Fitting a minibinder to a DUF192 protein

The surface this binder covers combines an arginine-rich helix with loops that carry aromatic side chains, an aspartate and exposed backbone. It belongs to a DUF192 domain-containing protein from Protofrankia.

The target sequence, possibly one domain of that protein: MTTGDPAADGLARAGAGPATRRVRVGAVTLTVEVAETPAARRRGLMDRTSLPSGTGMLFVFGRESTDGFYMYRTLIPLSIVFSRYGRVVTIQEMTPCGEENPNSCEIYRAEAAYTEAVEAPGGTFSNAGIRPGDMIEFF

The starting minibinder, 67 residues long: MLTEAEIDALDLTEEEFEDLLHEYGFQIVYVPGYVMLVTAEITVVPLPGESFVEHAKRALKARVRRQ

Predicted starting complex, target first:
């Protein structure tokens, strides 16, 4: 089911914005944009110069993945959790990488195969004490 | 292992291309707005205006040339 928001509240008014959901990672509740297709995952948080507290992006892979994340030319710090079937397996804090050569930037990888990843503003998951074994709940 | 000509002729979905890239040893590394296609030996950054399918084929061809 495609979620369209008919309300004229100014957010995603043109209807171009991605679908959002509420998720809880351990004790952290977020409103996340959802990236479920290869194209949406590649787009990610493109063109975002800020990410409000309590928001983020949920990457859905639909199968186990070992792919990584980069901060090359990303301007804001991000917090990420990797989860397998809703159970957190890895938490990392990612810092912007301003290196000219992308090969000089760190690749952030989960310590185990994962099926979802959640990006949030830097510090979100570490400050909340999120640990492997915590659960992700979807509303 | 596919030849370059066979790679050029592939007609796969994006998800199928992701699977093939993984089979050939690539990791897909997410950067806001695009991906990089990375093995231990090569990194293939997308060219301006290049579709994901074009990028994937170019990466696969680079990989098979190293065999």
């Amino acid at each position: 089911m495609t979620t369209g928001d008919p309300a004229a509240d100014g957010l995603a008014r043109a209807g171009a914005g991605p679908a959002t959901r509420r998720v809880r990672v351990g004790a952290v509740t977020l409103t996340v944009e959802v990236a479920e297709t290869p194209a949406a995952r590649r787009r990610g948080l493109m063109d975002r110069t800020s990410l409000p507290s309590g928001t983020g992006m949920l990457f859905v892979f639909g199968r186990e993945s070992t792919d990584g994340f980069y901060m090359y030319r990303t301007l804001i710090p991000l917090s990420i959790v990797f989860s397998r079937y809703g159970r957190v397996v890895t938490i990392q804090e990612m810092t912007p990488c301003g290196e000219e050569n992308p090969n000089s930037c760190e690749i952030y990888r989960a310590e185990a195969a994962y099926t979802e990843a959640v990006e949030a503003p830097g510090g979100t998951f570490s400050n909340a004490g999120i640990r492997p074994g915590d659960m992700i709940e979807f509303f | 292992m596919l030849t370059e000509a066979e790679i050029d002729a592939l007609d796969l979905t994006e998800e199928e291309f992701e699977d093939l890239l993984h089979e050939y040893g690539f990791q897909i590394v997410y950067v806001p707005g695009y991906v990089m296609l990375v093995t231990a030996e090569i990194t293939v950054v997308p060219l301006p205006g290049e579709s994901f399918v074009e990028h994937a084929k170019r990466a696969l061809k680079a990989r098979v040339r190293r065999q």

At the outset, the binder's second helix sets acidic side chains against target Arg41, Arg42 and Arg63. Its first strand and the following loop pair with the backbone of target Gly68 and Tyr70. Each design makes one or more swaps in the template, the best binder so far. All structures and binding effects here come from computation, not experiment.

What does Thr43→Ser do in a binder loop? Prediction: binding is unchanged. Either side chain hydrogen-bonds to target Asn103, so threonine's extra methyl group seems to add little here. The starting binder remains the template.

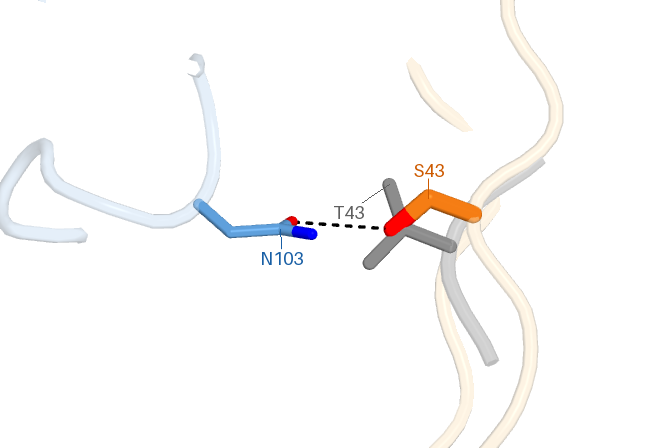
Thr43→Ser beside target Asn103, with the old side chain in gray, the new one in orange and target residues in blue. Each close-up shows one of several predicted models, with close polar atoms joined by dashes; the text follows the consensus of the predictions, so the two can differ.

How about Glu14→Asp + Tyr34→His? Prediction: this design scores above the template. On the second helix, the shorter Asp14 keeps the contact with target Pro38 and the salt bridge to Arg42. Binder loop residue 34 still bonds to that arginine backbone to backbone. These contacts do not explain the gain, and both swaps are carried forward.

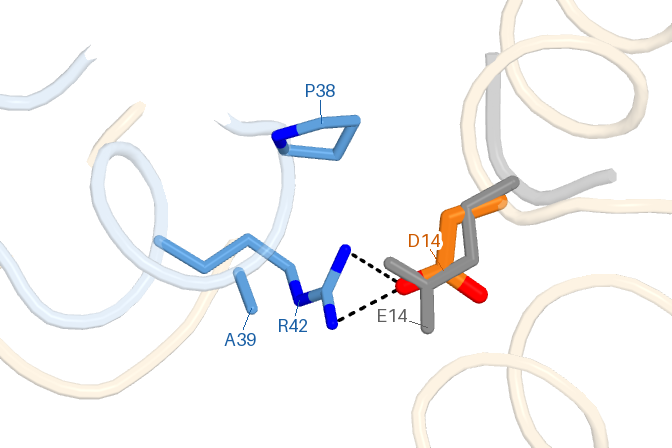
Glu14→Asp with target Pro38, Ala39 and Arg42.

What follows from Val31→Gly + Pro32→Met + Met36→Arg? Prediction: the design is expected to be a far stronger binder. In the loop, Gly31 gives up valine's packing against target Tyr70 and Tyr72, while Met32 settles against target Leu45, Met46 and Thr74, which proline only grazed. On the second strand, Arg36 keeps methionine's contacts with target Tyr70 and Pro102, reaches Ile107 and hydrogen-bonds to the backbone of Pro102 and Cys105. A more flexible loop may fit better, but no swap can be credited alone. All three enter the template.

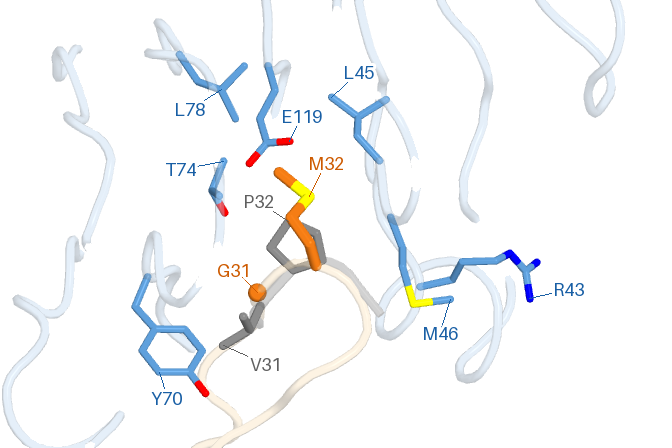
Val31→Gly + Pro32→Met among target Leu45, Met46, Tyr70 and Thr74.

What does Arg36→Val change? Prediction: the design comes out level with the template. Valine touches only target Tyr70, so arginine's longer reach and hydrogen bonds appear dispensable. The template keeps Arg36.

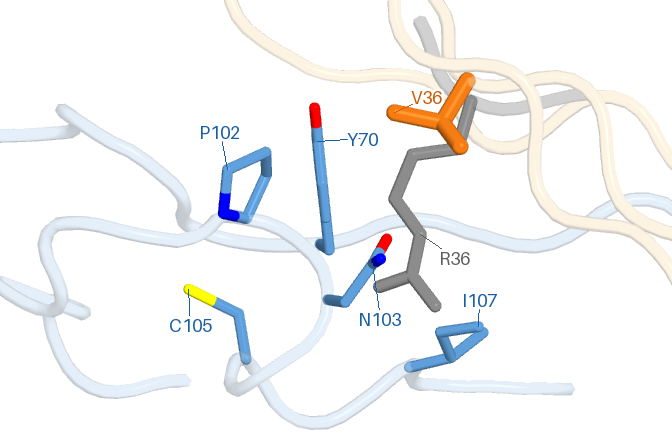
Arg36→Val with target Tyr70, Pro102 and Cys105.

How does Asp14→Leu + Tyr30→Asp + Arg36→Asp fare? Prediction: it falls far behind. Leu14 cannot keep the salt bridge to target Arg42. In the loop, Asp30 gains one to target Arg41 but lacks the ring that lay against Phe61, while Asp36 holds only target Tyr70. The binder shifts, and its Glu18 leaves target Arg41 and Arg42 for Arg63. Lost aromatic packing and disturbed charge pairing may both contribute.

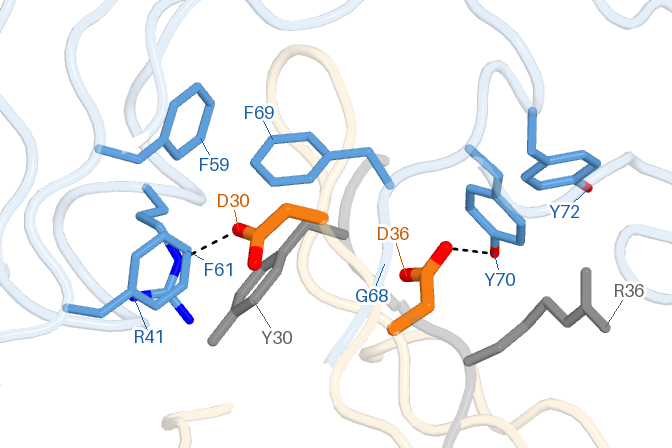
Tyr30→Asp + Arg36→Asp with target Arg41, Phe61, Phe69 and Tyr70.

And Glu15→Asp + Ile28→Leu + Val35→Thr? Prediction: binding stays about the same, so the template stands. On the second helix, Asp15 makes fuller contact with target Pro38. Leu28 preserves the first strand's bonds to target Asp67 and Gly68, and loop residue Thr35 rests on target Arg42 as valine did. Such conservative swaps appear to leave the fit largely intact.

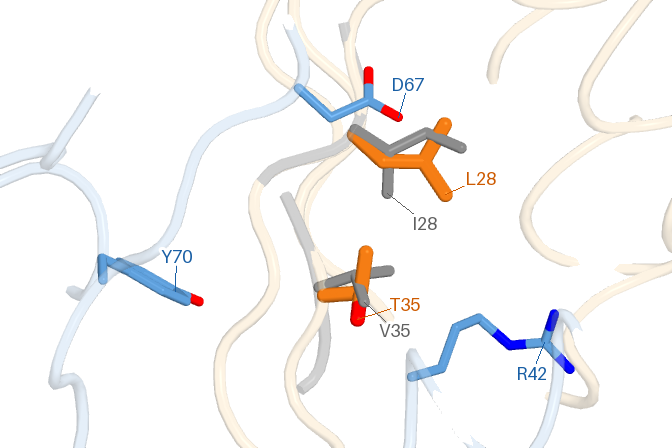
Ile28→Leu + Val35→Thr with target Arg42, Asp67 and Tyr70.

Does Val35→Ile make a difference? Prediction: it scores alongside the template and is not kept. Isoleucine leans on target Arg42 just as valine does, and its extra carbon finds no new partner.

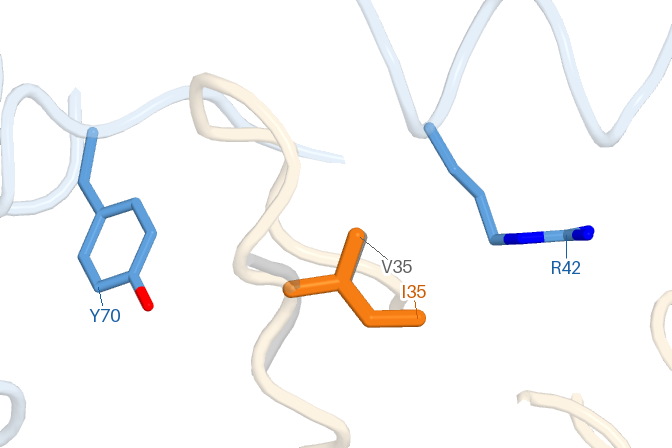
Val35→Ile beside target Arg42 and Tyr70.

What happens with Glu15→Gln + Glu18→Lys + Arg36→Gln? Prediction: binding is greatly reduced. No reliable bound arrangement emerges, so the new contacts cannot be read. In the template, Glu18 forms salt bridges with target Arg41 and Arg42. A lysine facing those arginines is a plausible cause, though it is not tested alone.

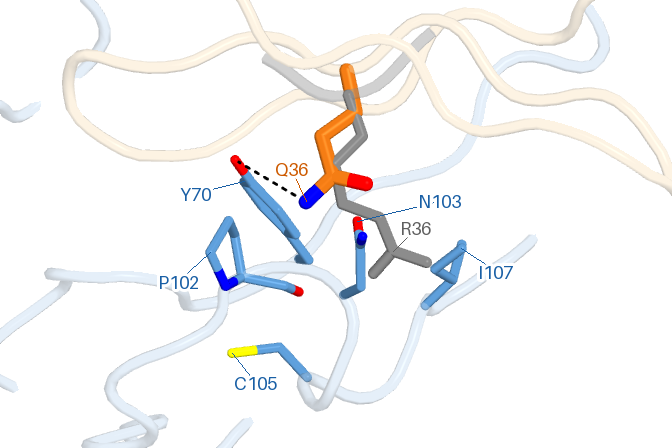
Arg36→Gln with target Tyr70, Pro102 and Ile107.

What about Ile28→Lys? Prediction: it underperforms by a wide margin in silico. Lysine keeps the strand's backbone bonds and even adds a salt bridge to target Asp67. However, binder His22 loses its hold on that aspartate, and binder Gln27 loses its bond to the backbone of target Thr66. Since leucine is tolerated here, the new charge may be displacing a better arrangement.

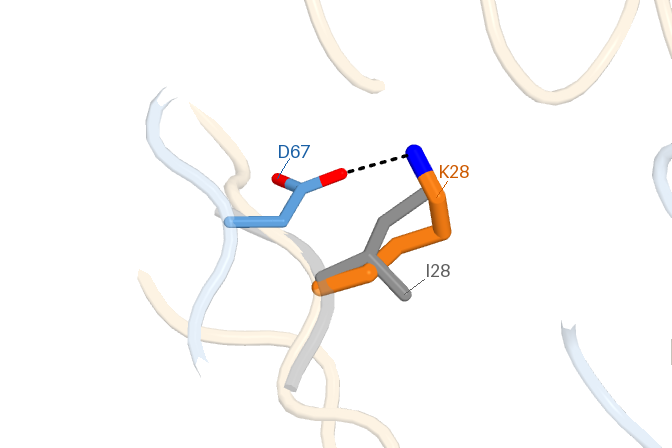
Ile28→Lys beside target Asp67.

Where does His34→Met land? Prediction: about even with the template, which keeps histidine. Methionine loses the side-chain hydrogen bond to target Tyr70 and the contact with Pro102. Its backbone still bonds to Tyr70 and it still lies against target Tyr72, which may be enough.

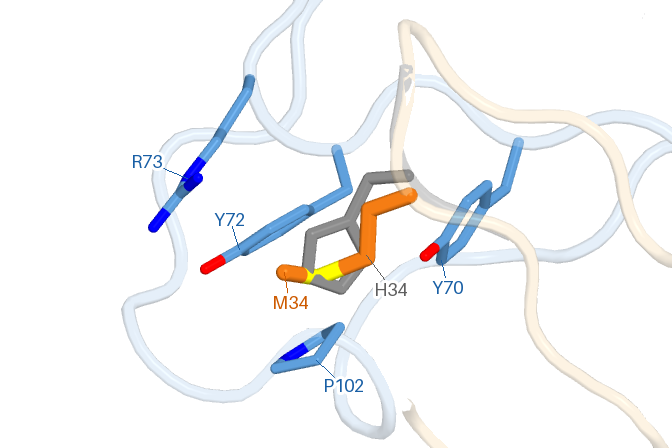
His34→Met with target Tyr70, Tyr72 and Pro102.

What is the effect of His22→Ser + Val35→Met? Prediction: a much weaker binder is expected. From the second helix, His22 hydrogen-bonds to target Arg63 and Asp67, whereas the short serine makes no lasting contact. Met35 still touches target Arg42, but binder Gln27 loses its bond to the backbone of target Thr66. Losing histidine is the likelier cause, although methionine's bulk could contribute.

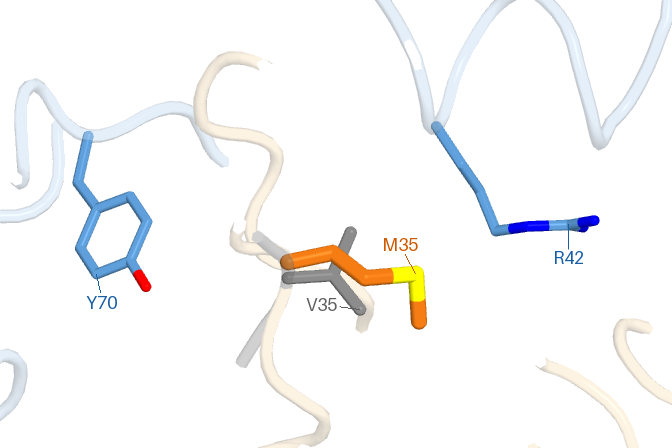
Val35→Met beside target Arg42 and Tyr70.

What does Thr43→Ser do on the present template? Prediction: it comes out ahead and is carried forward. Here threonine merely rests against target Asn103, while serine hydrogen-bonds to it, though binder Glu18 loses its salt bridge to target Arg42. In the starting binder threonine already made that hydrogen bond, which may explain why the same swap was neutral there.

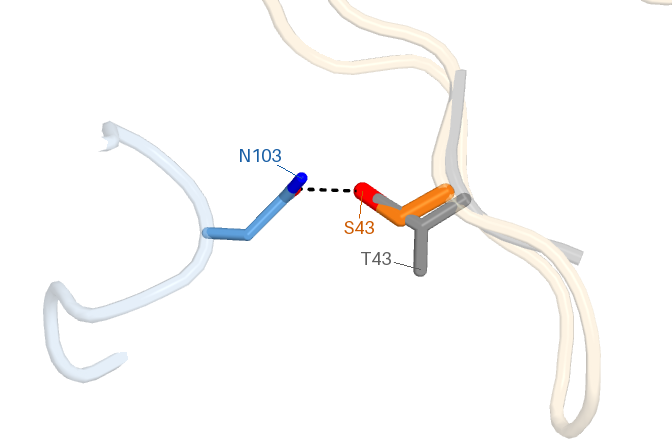
Thr43→Ser beside target Asn103.

How does His22→Arg + Val29→Gln + Val35→Ala compare? Prediction: it scores far below the template. Arg22 forms a salt bridge with target Asp67 but brings its positive charge close to target Arg63. On the first strand, Val29 fits against target Gly68, Phe69, Tyr70 and Ile107, of which the polar glutamine retains only Ile107. Ala35 still meets target Arg42. Repulsion and lost packing are both plausible costs.

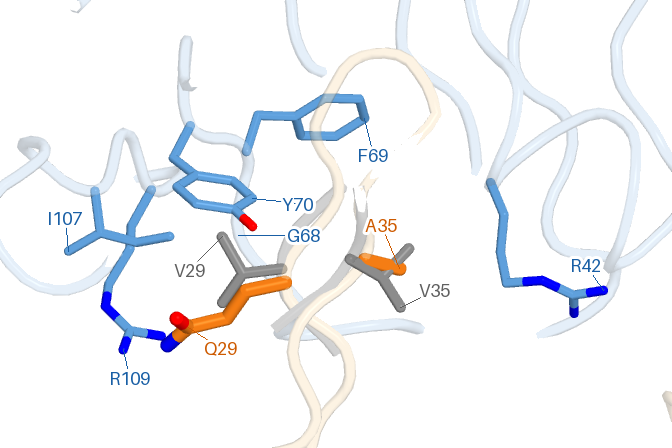
Val29→Gln + Val35→Ala with target Arg42, Phe69, Tyr70 and Ile107.

What about Val35→Thr by itself? Prediction: binding is essentially unchanged, and valine stays. Threonine only brushes target Arg42 and Tyr70, suggesting that valine's closer packing on the arginine contributes little.

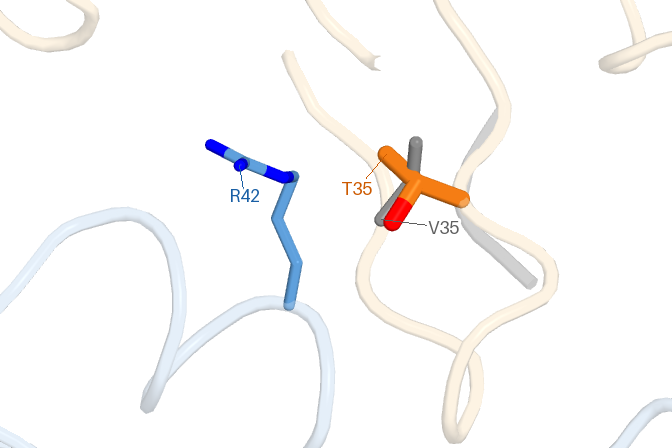
Val35→Thr beside target Arg42.

What comes of Glu15→Arg + Arg36→Pro? Prediction: the design ties with the template and is set aside. Glu15 hardly meets the target, while Arg15 bonds to the backbone of target Phe61, perhaps offsetting its closeness to the like charges of Arg41 and Arg63. Pro36 keeps only target Tyr70, again suggesting that arginine is optional there.

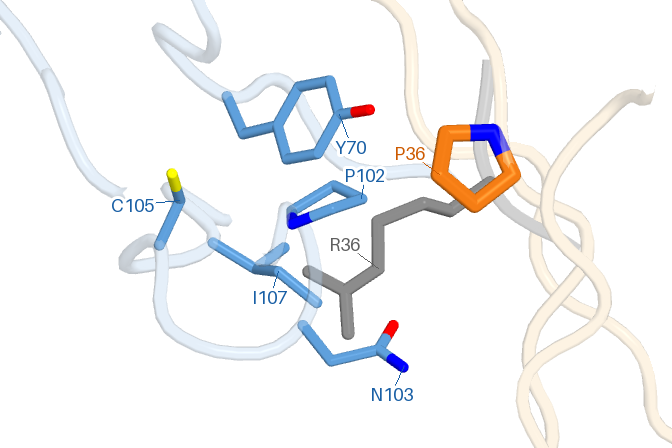
Arg36→Pro with target Tyr70, Pro102 and Asn103.

How does Asp14→Glu + Tyr30→Arg + Gly33→Ile turn out? Prediction: binding is sharply reduced. Glu14 keeps the salt bridge to target Arg42, but Arg30 places a positive charge beside target Arg41. Ile33 touches target Arg73 and loses glycine's backbone bonds to Arg42 and Arg43, while binder Ile28 comes unpaired from target Gly68. Repulsion, a loop shape that needs glycine, or both could be responsible.

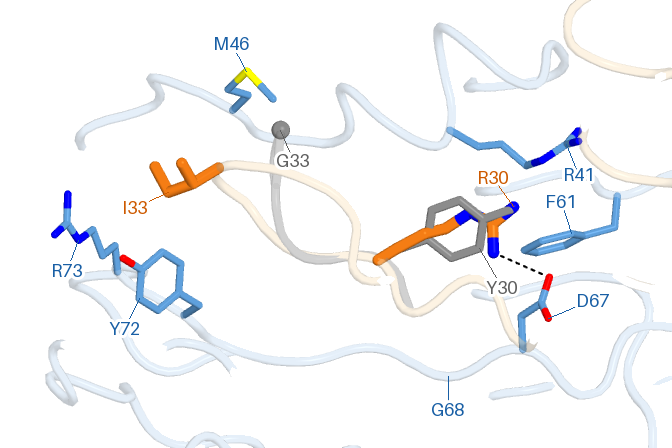
Tyr30→Arg + Gly33→Ile with target Arg41, Phe61 and Arg73.

Does Met32→Gly matter? Prediction: it performs on a par with the template, which retains Met32. Packing against target Gly44, Leu45 and Met46 all but disappears, so methionine's side chain seems less important than its contacts suggest.

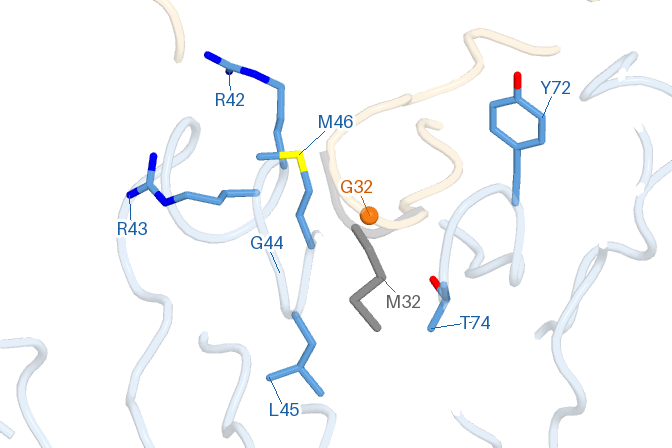
Met32→Gly with target Gly44, Leu45 and Met46.

What does Tyr30→Lys do? Prediction: this is expected to be a weaker binder. Lysine still lies along target Arg41, Phe61 and Phe69 and adds a salt bridge to Asp67. Yet binder Ile28 loses its packing on that aspartate and its backbone bond to target Gly68. The aromatic ring may seat the neighboring strand better than a charged side chain can.

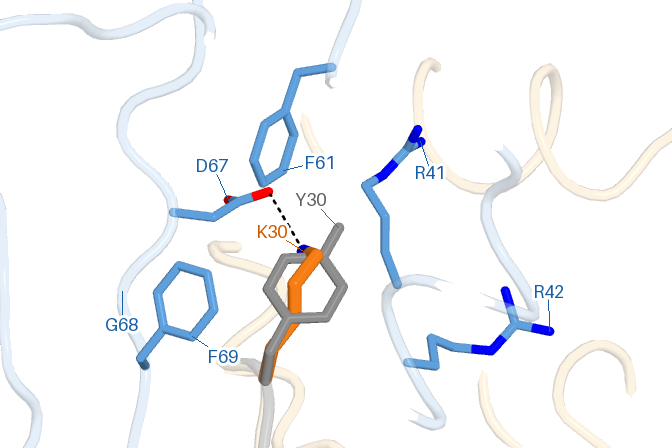
Tyr30→Lys with target Arg41, Phe61, Asp67 and Phe69.

And Arg36→Leu? Prediction: binding holds steady, and the swap is not adopted. Leucine covers target Tyr70 and Pro102 without arginine's hydrogen bonds, consistent with modest nonpolar contact being sufficient.

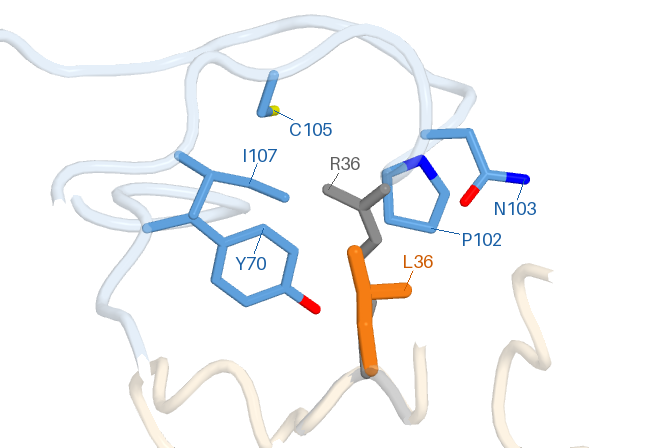
Arg36→Leu with target Tyr70, Pro102 and Ile107.

The best design overall carries Glu14→Asp + Val31→Gly + Pro32→Met + Tyr34→His + Met36→Arg + Thr43→Ser. It is expected to be a far stronger binder than the starting one, and its interface is modelled with confidence.

Its sequence: MLTEAEIDALDLTDEEFEDLLHEYGFQIVYGMGHVRLVTAEISVVPLPGESFVEHAKRALKARVRRQ

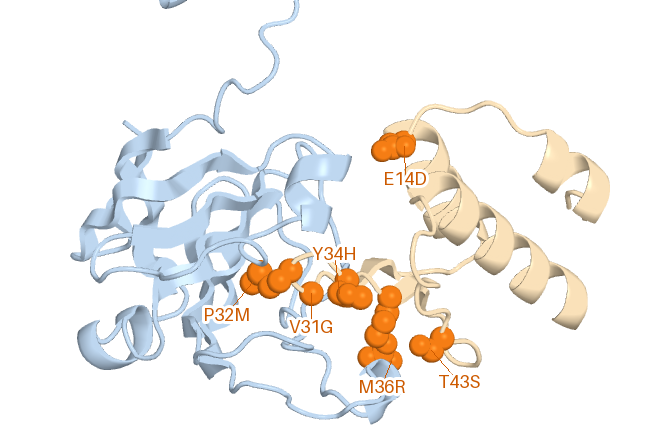
The final complex, with the target in pale blue, the binder in pale orange and side chains that differ from the start as orange spheres.

Against this target, the predictions favor a binder whose residues 28 to 30 run along target Asp67 to Tyr70 and pair with the backbone there. That stretch does best with an aliphatic side chain at 28, valine at 29 and tyrosine at 30. Single swaps give the clearest warning: lysine at 28 or 30 reduces predicted binding despite a new salt bridge.

The predictions also favor acidic binder residues at 14 and 18 facing target Arg42 and Arg41, histidine at 22 beside target Asp67, and glycine at 33 against the target helix, although this evidence comes from combined swaps. Serine at binder position 43 helps in the later template, apparently by restoring a hydrogen bond to target Asn103.

The largest predicted gain comes from changing binder positions 31, 32 and 36 together. Because Met32 and Arg36 can each be replaced at no clear cost, removing Val31 or Pro32 may be what counts, but no design isolates that. Binder positions 34, 35 and 36 each accept more than one side chain. What the predictions argue against is putting charge into the 28 to 30 stretch, giving up His22, or replacing the acids that meet the target's arginine-rich helix with nonpolar or basic residues.